The target is a FeoA family protein from Methanococcus voltae.

Target sequence: MIYFGSPYKSGESQKFERLADKNVGKYTILKVENNPETHTSCKKLNEMGLITGKMVKVVINDKKGPLTIVIGNTKVAISRKLANNIYVN

Starting minibinder sequence: SEEDEEEYEELNELGRRNRVFRLNPRMSDKRLDRVFKRIYKRFGKYFPSKKSFDRYMRKVRRELRKSKSPGDPRYIFEELLQ

Predicted structure:
């Protein structure tokens, strides 16, 4: 496990599951990383309500190619790269 | 929107034009097929194969038909550029 910015002795058993790896289902947003590759898309998703503590639904994930998620009542196709920046439980 | 435009351009934060596709539950299958061809031309490179794209879009069509409201939800494909 690669762990960012936290020592191994604090909560290391907590799983950081990326949205890109999740099957169809409902999940709670834990964290959305912002990096240069996905900045614009993350900002747009944030404006649509994809923020920590809110729910997201995965409705399509073929494990290759884009995901389709539901935020509120809008279905959005997102890249796997973008979904790798989104952590859920 | 007032116009049921399924494809248009929109500026992103970087000032670049992005191609946006909006799909809604009231589009006919013929109209969806036309839009899916245009989506493939723009975003096909994000799929490992045409077969993968066709499978994905069958699921998109199914999800679109599950809507109980003709207004929202919509599909937005703009994010594939990121």
């Amino acid at each position: 496990m690669i762990y960012f910015g936290s020592p191994y002795k604090s909560g290391e058993s907590q799983k950081f599951e990326r949205l890109a790896d999740k099957n169809v289902g409902k999940y709670t947003i834990l964290k959305v990383e912002n990096n240069p590759e996905t900045h614009t898309s993350c900002k747009k998703l944030n404006e649509m309500g994809l923020i920590t503590g809110k729910m997201v639904k995965v409705v399509i994930n073929d494990k290759k190619g884009p995901l389709t998620i539901v935020i509120g009542n809008t279905k959005v196709a997102i890249s796997r790269k973008l979904a790798n920046n989104i952590y859920v439980n | 929107s007032e116009e049921d435009e399924e494809e248009y351009e929109e500026l992103n934060e970087l000032g670049r034009r992005n191609r946006v596709f909006r799909l809604n539950p009231r589009m006919s299958d013929k109209r969806l097929d036309r839009v899916f061809k245009r989506i493939y031309k723009r975003f096909g490179k994000y799929f490992p194969s045409k077969k993968s794209f066709d499978r994905y879009m069958r699921k998109v069509r199914r999800e679109l038909r599950k809507s109980k409201s003709p207004g929202d939800p919509r599909y937005i494909f703009e994010e594939l550029l990121q």

Every structure and binding outcome here was predicted from a model, and none was measured.

The first mutant carried F77V in the binder's third strand, where Phe77 rested against the target's Ala77. Its affinity was estimated to be close to that of the starting design, which remained the template. Valine kept the contact, suggesting that it did not need an aromatic ring.

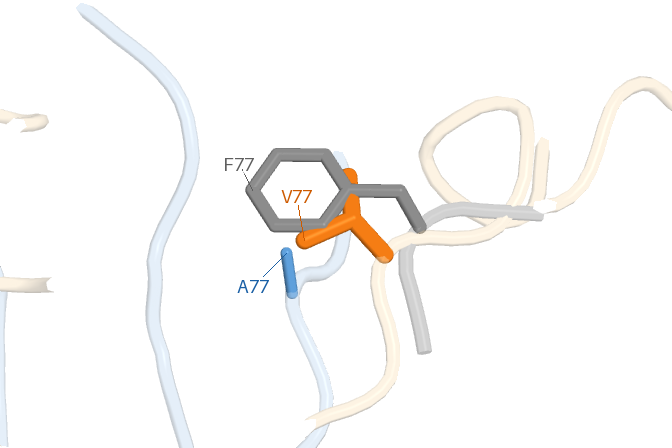
F77V beside the target's Ala77, with the old side chain gray, the new one orange and target residues blue. Only one of the repeated predictions is pictured each time, with dashes for its possible hydrogen bonds; the text goes by what most predictions agree on, which may be fewer bonds.

E10N replaced a first-strand glutamate that formed a salt bridge with the target's Lys44. The change left the predicted grip about the same and was not kept. Asn10 found no lasting partner, while the binder's Tyr75 gained a hydrogen bond to the target's Thr68. The bridge may have been dispensable because the binder's Glu78 also paired with Lys44.

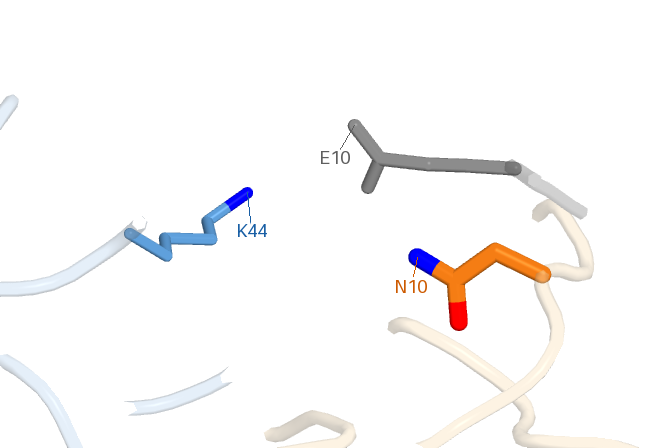
E10N with the target's Lys44.

Y46A removed a ring from the second helix that only grazed the target's Gly65 and Pro66. Predicted binding rose sharply, and this mutant became the template. Ala46 grazed the same residues, and the binder's Tyr75 gained the hydrogen bond to Thr68. That bond had brought no net benefit with E10N, so the contacts did not explain the gain.

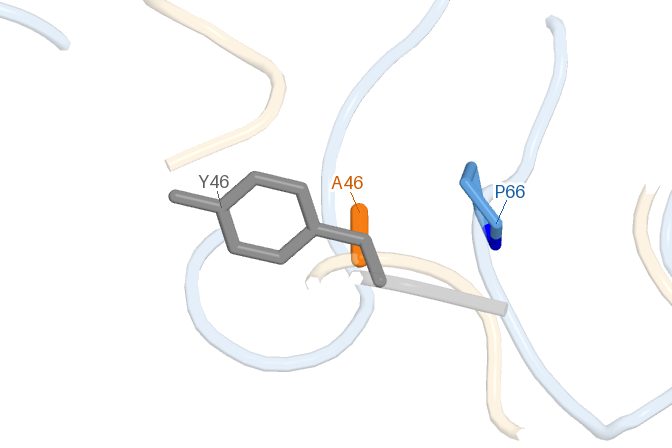
Y46A with the target's Pro66.

E13R and K59V came together. The binder's loop residue Glu13 had formed a salt bridge with the target's Lys43, while its third-helix Lys59 lay against the target's Ile60 and paired with Asp62. The mutant showed far poorer predicted binding and was dropped. Arg13 had no steady partner, Val59 retained only Ile60, and the binder's Glu10 and Tyr75 lost their polar links. Arginine probably suited the lysine-rich patch badly, though neither change was tested alone.

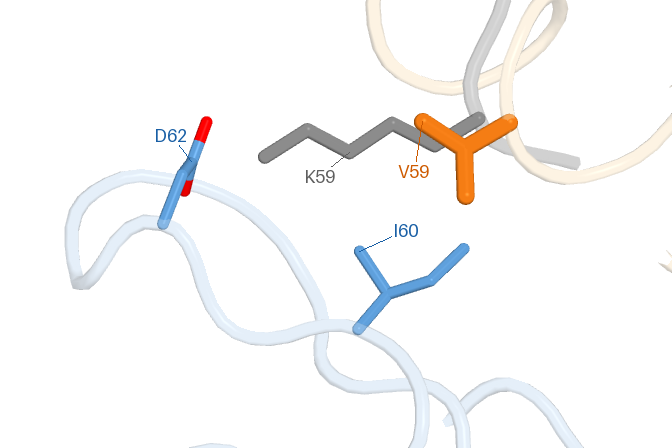
K59V with the target's Ile60 and Asp62.

K59N altered the same lysine, alongside E78W at a loop glutamate that paired with the target's Lys44. Affinity was estimated to be far below the template's, and neither change was kept. Asn59 touched only the target's Ile60, and Trp78 lay against its Ala77. Besides these lost salt bridges, the binder's Tyr56 and Ile76 lost hydrogen bonds to the target's backbone, suggesting a wider disturbance.

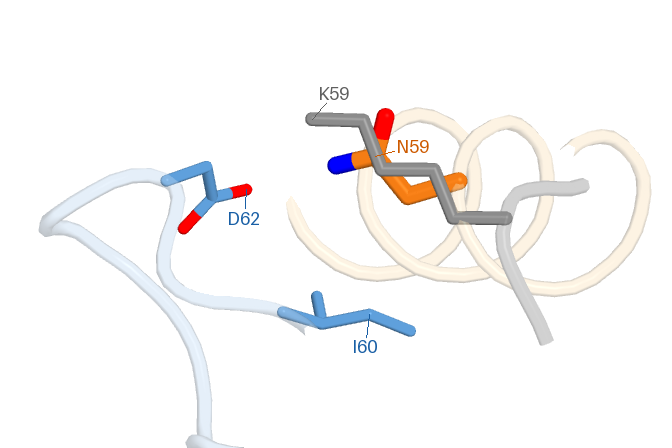
K59N with the target's Ile60 and Asp62.

N18D put a negative charge in the second strand, where Asn18 only brushed the target's Lys44. It loosened the predicted grip and was set aside. Asp18 formed no salt bridge, and the binder's Tyr75 lost its bond to the target's Thr68. A nearby opposite charge was apparently not enough, although the cause of the decline was unclear.

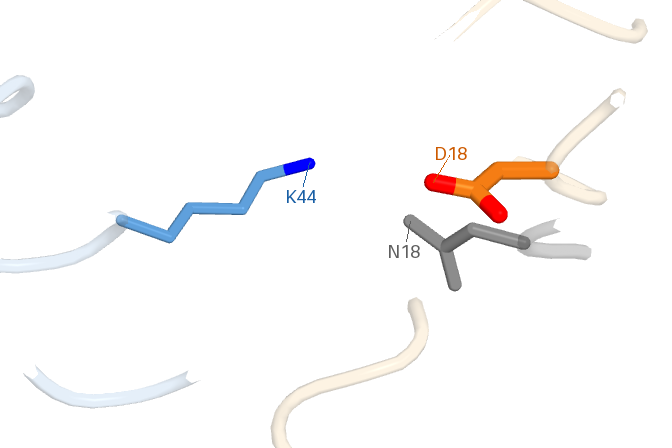
N18D with the target's Lys44.

P48L and F77L replaced a loop proline lying against the target's Lys64 and the phenylalanine on its Ala77. Predicted binding fell steeply, so the template stood. Leu77 kept its contact, but Leu48 had none, and the binder's Lys59 no longer pressed against the target's Asp62. Since valine had been tolerated at position 77, losing the loop-stiffening proline was the likelier cause, though unproven.

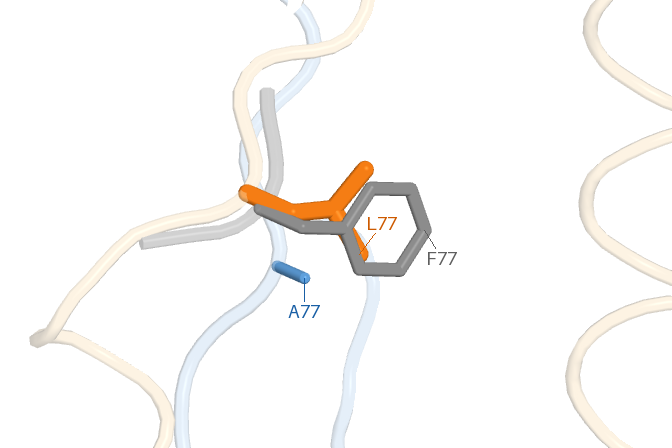
F77L with the target's Ala77.

The next mutant combined I76V and E79M. The binder's third-strand Ile76 touched the target's Thr74 and made backbone hydrogen bonds to its Lys75 and Ala77, while loop residue Glu79 skimmed the target's Thr40, Ser41 and Lys44. Modelled binding was poorer, and both changes were discarded. Met79 reached Ala77, but Val76 kept only the bond to Lys75. The binder's Lys59 also lost the target's Asp62, and its Leu80 lost the target's Ile78. Weaker strand pairing may have contributed.

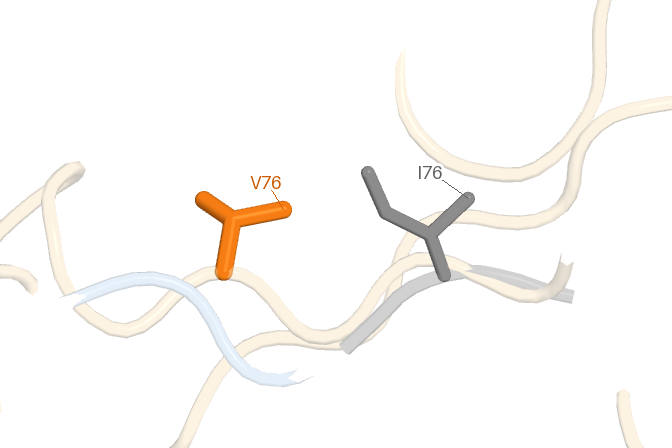
I76V, with the old binder laid onto the new pose and no target residue near enough to draw.

G71N and R74P altered the loop before the third strand. Gly71 had no regular target contact, while Arg74 made a backbone hydrogen bond to the target's Lys75. Affinity was estimated to be higher, and the pair entered the template. Asn71 made no steady contact, and Pro74 merely brushed Lys75. The binder's Leu80 gained contact with the target's Lys44, while its Lys59 lost the bridge to Asp62. Proline may have steadied the loop, but credit could not be divided.

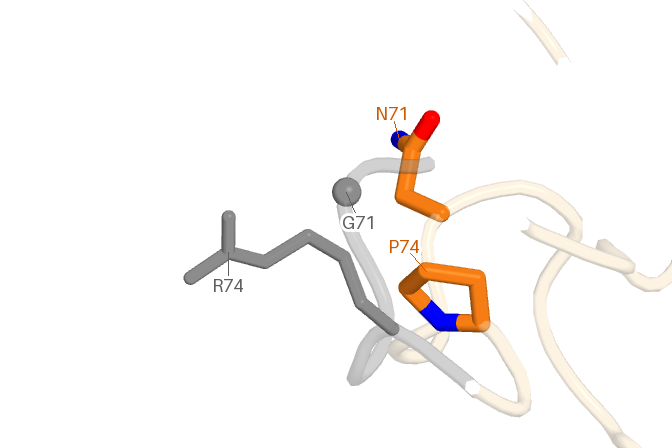
R74P and G71N, with no target residue near enough to draw.

L81S replaced a leucine near the binder's C terminus that nestled against the target's Pro66, Ala77 and Ile78. It greatly loosened the predicted grip and was not adopted. Ser81 only grazed the target's Ser79, and the binder's Leu80 lost its backbone bond to that residue. A small polar side chain probably could not cover this hydrophobic patch, and the return of the binder's Lys59 bridge did not compensate.

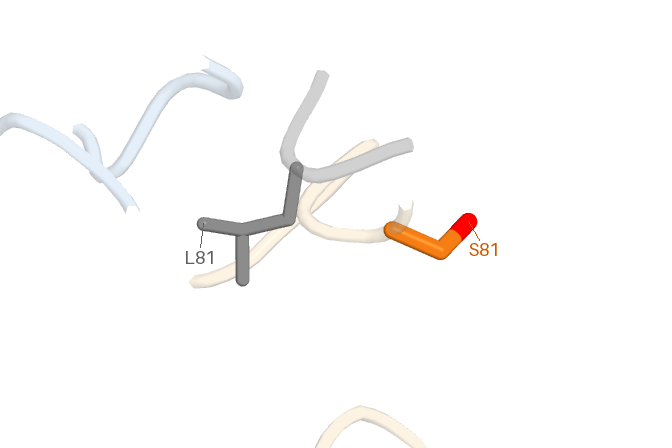
L81S, with the old binder laid onto the new pose and no target residue near enough to draw.

Y75I changed a third-strand tyrosine lying against the target's Thr68 and Lys75. Predicted binding went up, and the change joined the template. Ile75 kept the Lys75 contact, and the binder's Glu63 gained a salt bridge to that lysine. Isoleucine favors strands, and its smaller bulk may have let the charges meet.

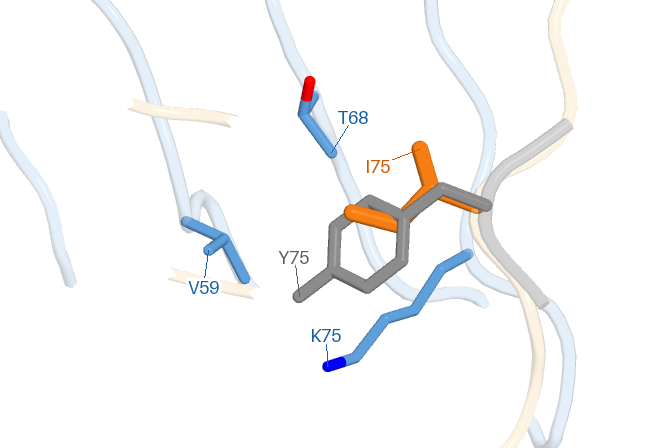
Y75I with the target's Val59, Thr68 and Lys75.

E13H and E78L removed two loop acids. Glu13 had touched the target's Thr40 and paired with Lys43, and Glu78 had paired with Lys44. The mutant showed much poorer computed binding and was dropped. His13 retained only Thr40, while Leu78 touched the target's Lys44 and Val76. The binder's Glu79 also lost the bridge it had by then formed with Lys44. Nonpolar contact seemed a poor substitute for charge pairing here.

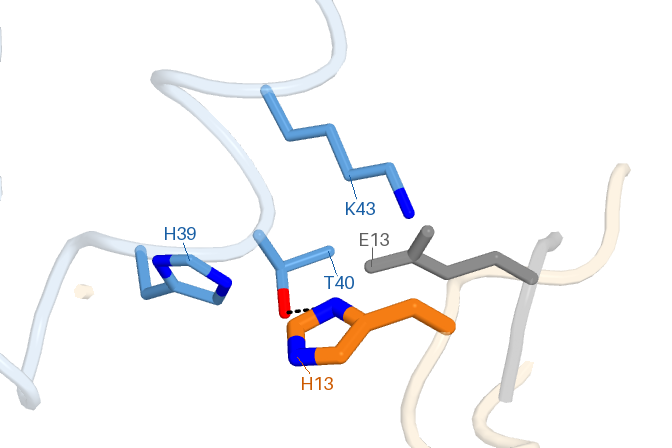
E13H with the target's His39, Thr40 and Lys43.

F47Q replaced a loop phenylalanine that sat against the target's Pro66. Affinity was estimated to be far lower, leaving the template as it was. Gln47 found no stable partner, and the binder's Pro48, Ile76 and Glu79 also lost contacts. Aromatic rings stack well on proline, and this one probably helped seat the whole binder.

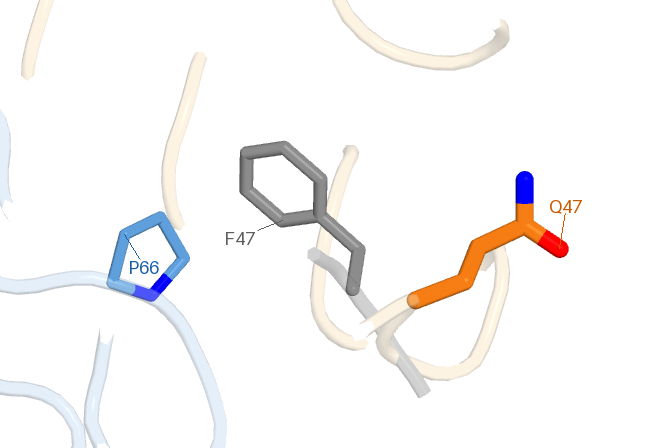
F47Q with the target's Pro66.

E13T and E78P again replaced the glutamates paired with the target's Lys43 and Lys44. They weakened the predicted grip and were not kept. Thr13 touched the target's Thr40 and Pro78 its Val76, but both salt bridges disappeared, as did that of the binder's Glu79. This again suggested a need for acids, without showing which mattered more.

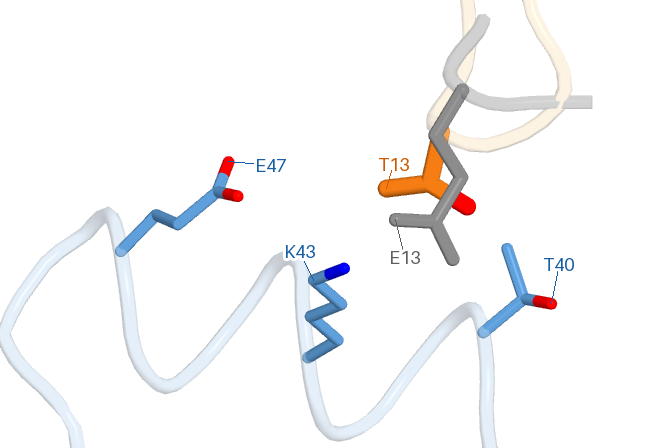
E13T with the target's Thr40, Lys43 and Glu47.

L14Q and L81Q changed two loop leucines, the first barely reaching the target's Thr40 and the second covering its Pro66, Ala77 and Ile78. Predicted binding dropped sharply, and the template stood. Gln14 gained a hydrogen bond to Thr40, but Gln81 only skimmed the target's Ser41 and Ser79, and the binder's Leu80 again lost its backbone bond. The resemblance to L81S pointed to position 81.

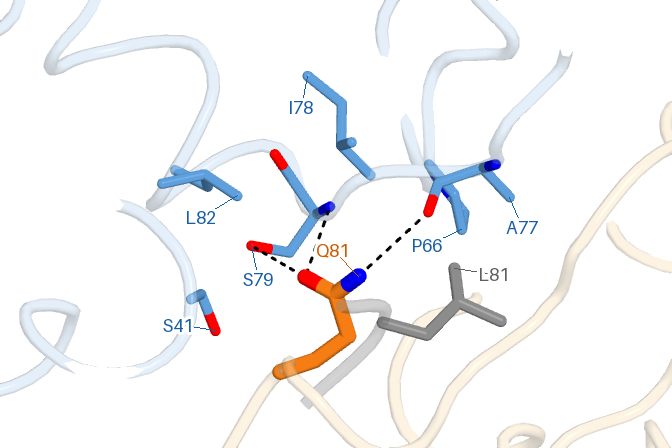
L81Q with the target's Ser41, Pro66, Ala77, Ile78, Ser79 and Leu82.

A46V enlarged the second-helix alanine at the fringe of the target's Gly65 and Pro66. Modelled binding was essentially unchanged, so alanine stayed. Val46 met Pro66 more fully and the binder's Tyr56 gained bonds to the target's backbone, but its Leu81 lost the target's Ile78. These effects may have cancelled.

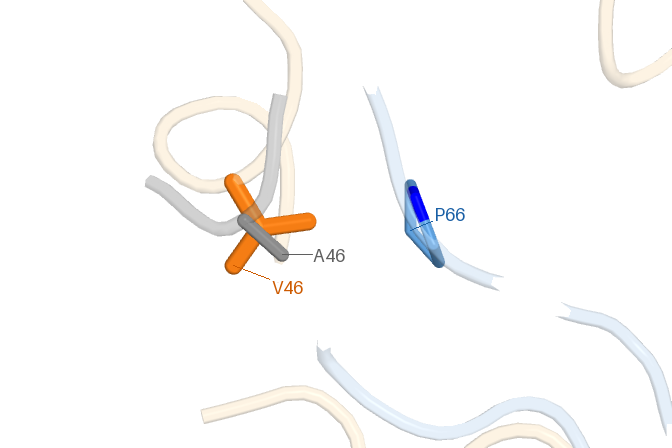
A46V with the target's Pro66.

S52I and F77Y changed a third-helix serine that brushed the target's Gly65 and the phenylalanine on its Ala77. Affinity was estimated to be far lower, and neither was retained. Ile52 met the target's Lys64, Tyr77 shifted to its Lys44 and Val76, and the binder's Glu79 lost its salt bridge. Added bulk at either position could have displaced the binder.

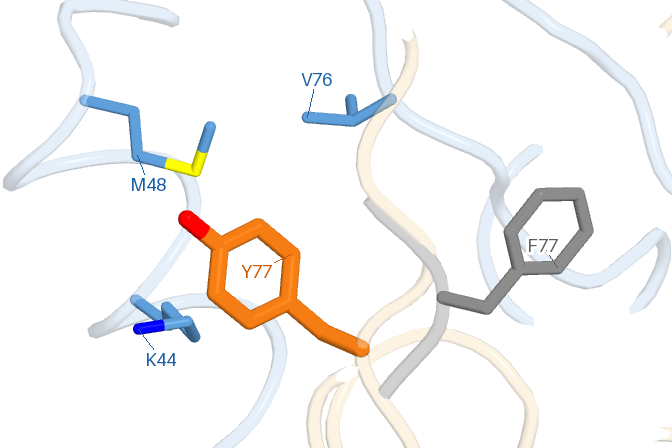
F77Y with the target's Lys44, Met48 and Val76, the old binder laid onto the new pose.

I75S replaced the third-strand isoleucine resting on the target's Lys75. It greatly loosened the predicted grip and was not carried forward. Ser75 took over the backbone bonds to the target's Lys75 and Ala77 from the binder's Ile76, which also lost the target's Val76. The strand seemed to have slipped by one residue, perhaps for lack of a substantial side chain to hold it.

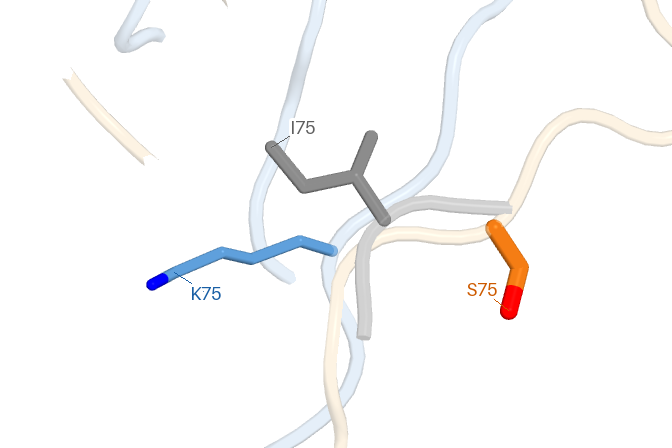
I75S with the target's Lys75, the old binder laid onto the new pose.

The best design carried Y46A, G71N, R74P and Y75I. It was predicted to bind far better than the start, with a confidently modelled interface.

Final sequence: SEEDEEEYEELNELGRRNRVFRLNPRMSDKRLDRVFKRIYKRFGKAFPSKKSFDRYMRKVRRELRKSKSPNDPPIIFEELLQ

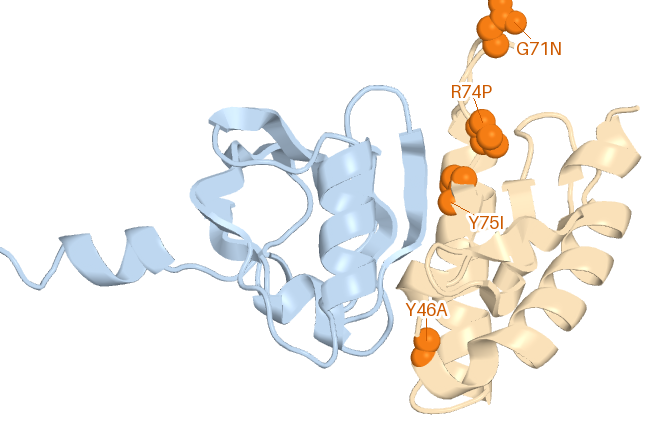
The final complex, with the target pale blue, the binder pale orange and side chains that differ from the start as orange spheres.

The predictions favored a binder strand paired with the target's Lys75 to Ala77 through the backbone of Ile76. Before that residue, isoleucine did better than tyrosine or serine, and after it, phenylalanine or valine served. Hydrophobic contacts flanked the strand: the binder's Phe47 on the target's Pro66, Leu81 on Pro66, Ala77 and Ile78, and Leu80 against Leu45, Ile78 and Leu82. The binder's Tyr56, never varied, covered the target's Ile60 and Pro66.

The models also favored acids facing the target's lysines, with Glu13 at Lys43, Glu78 and Glu79 at Lys44, and Glu63 at Lys75, although the evidence came from paired or indirect changes. The salt bridges of the binder's Glu10 and Lys59 appeared dispensable. Binder position 46 suited a small residue, and Pro48 and the Asn71–Pro74 pair seemed worth keeping. The predictions argued against polar residues at binder positions 47 and 81, serine at 75, and stripping away the acids opposite the target's Lys43 and Lys44.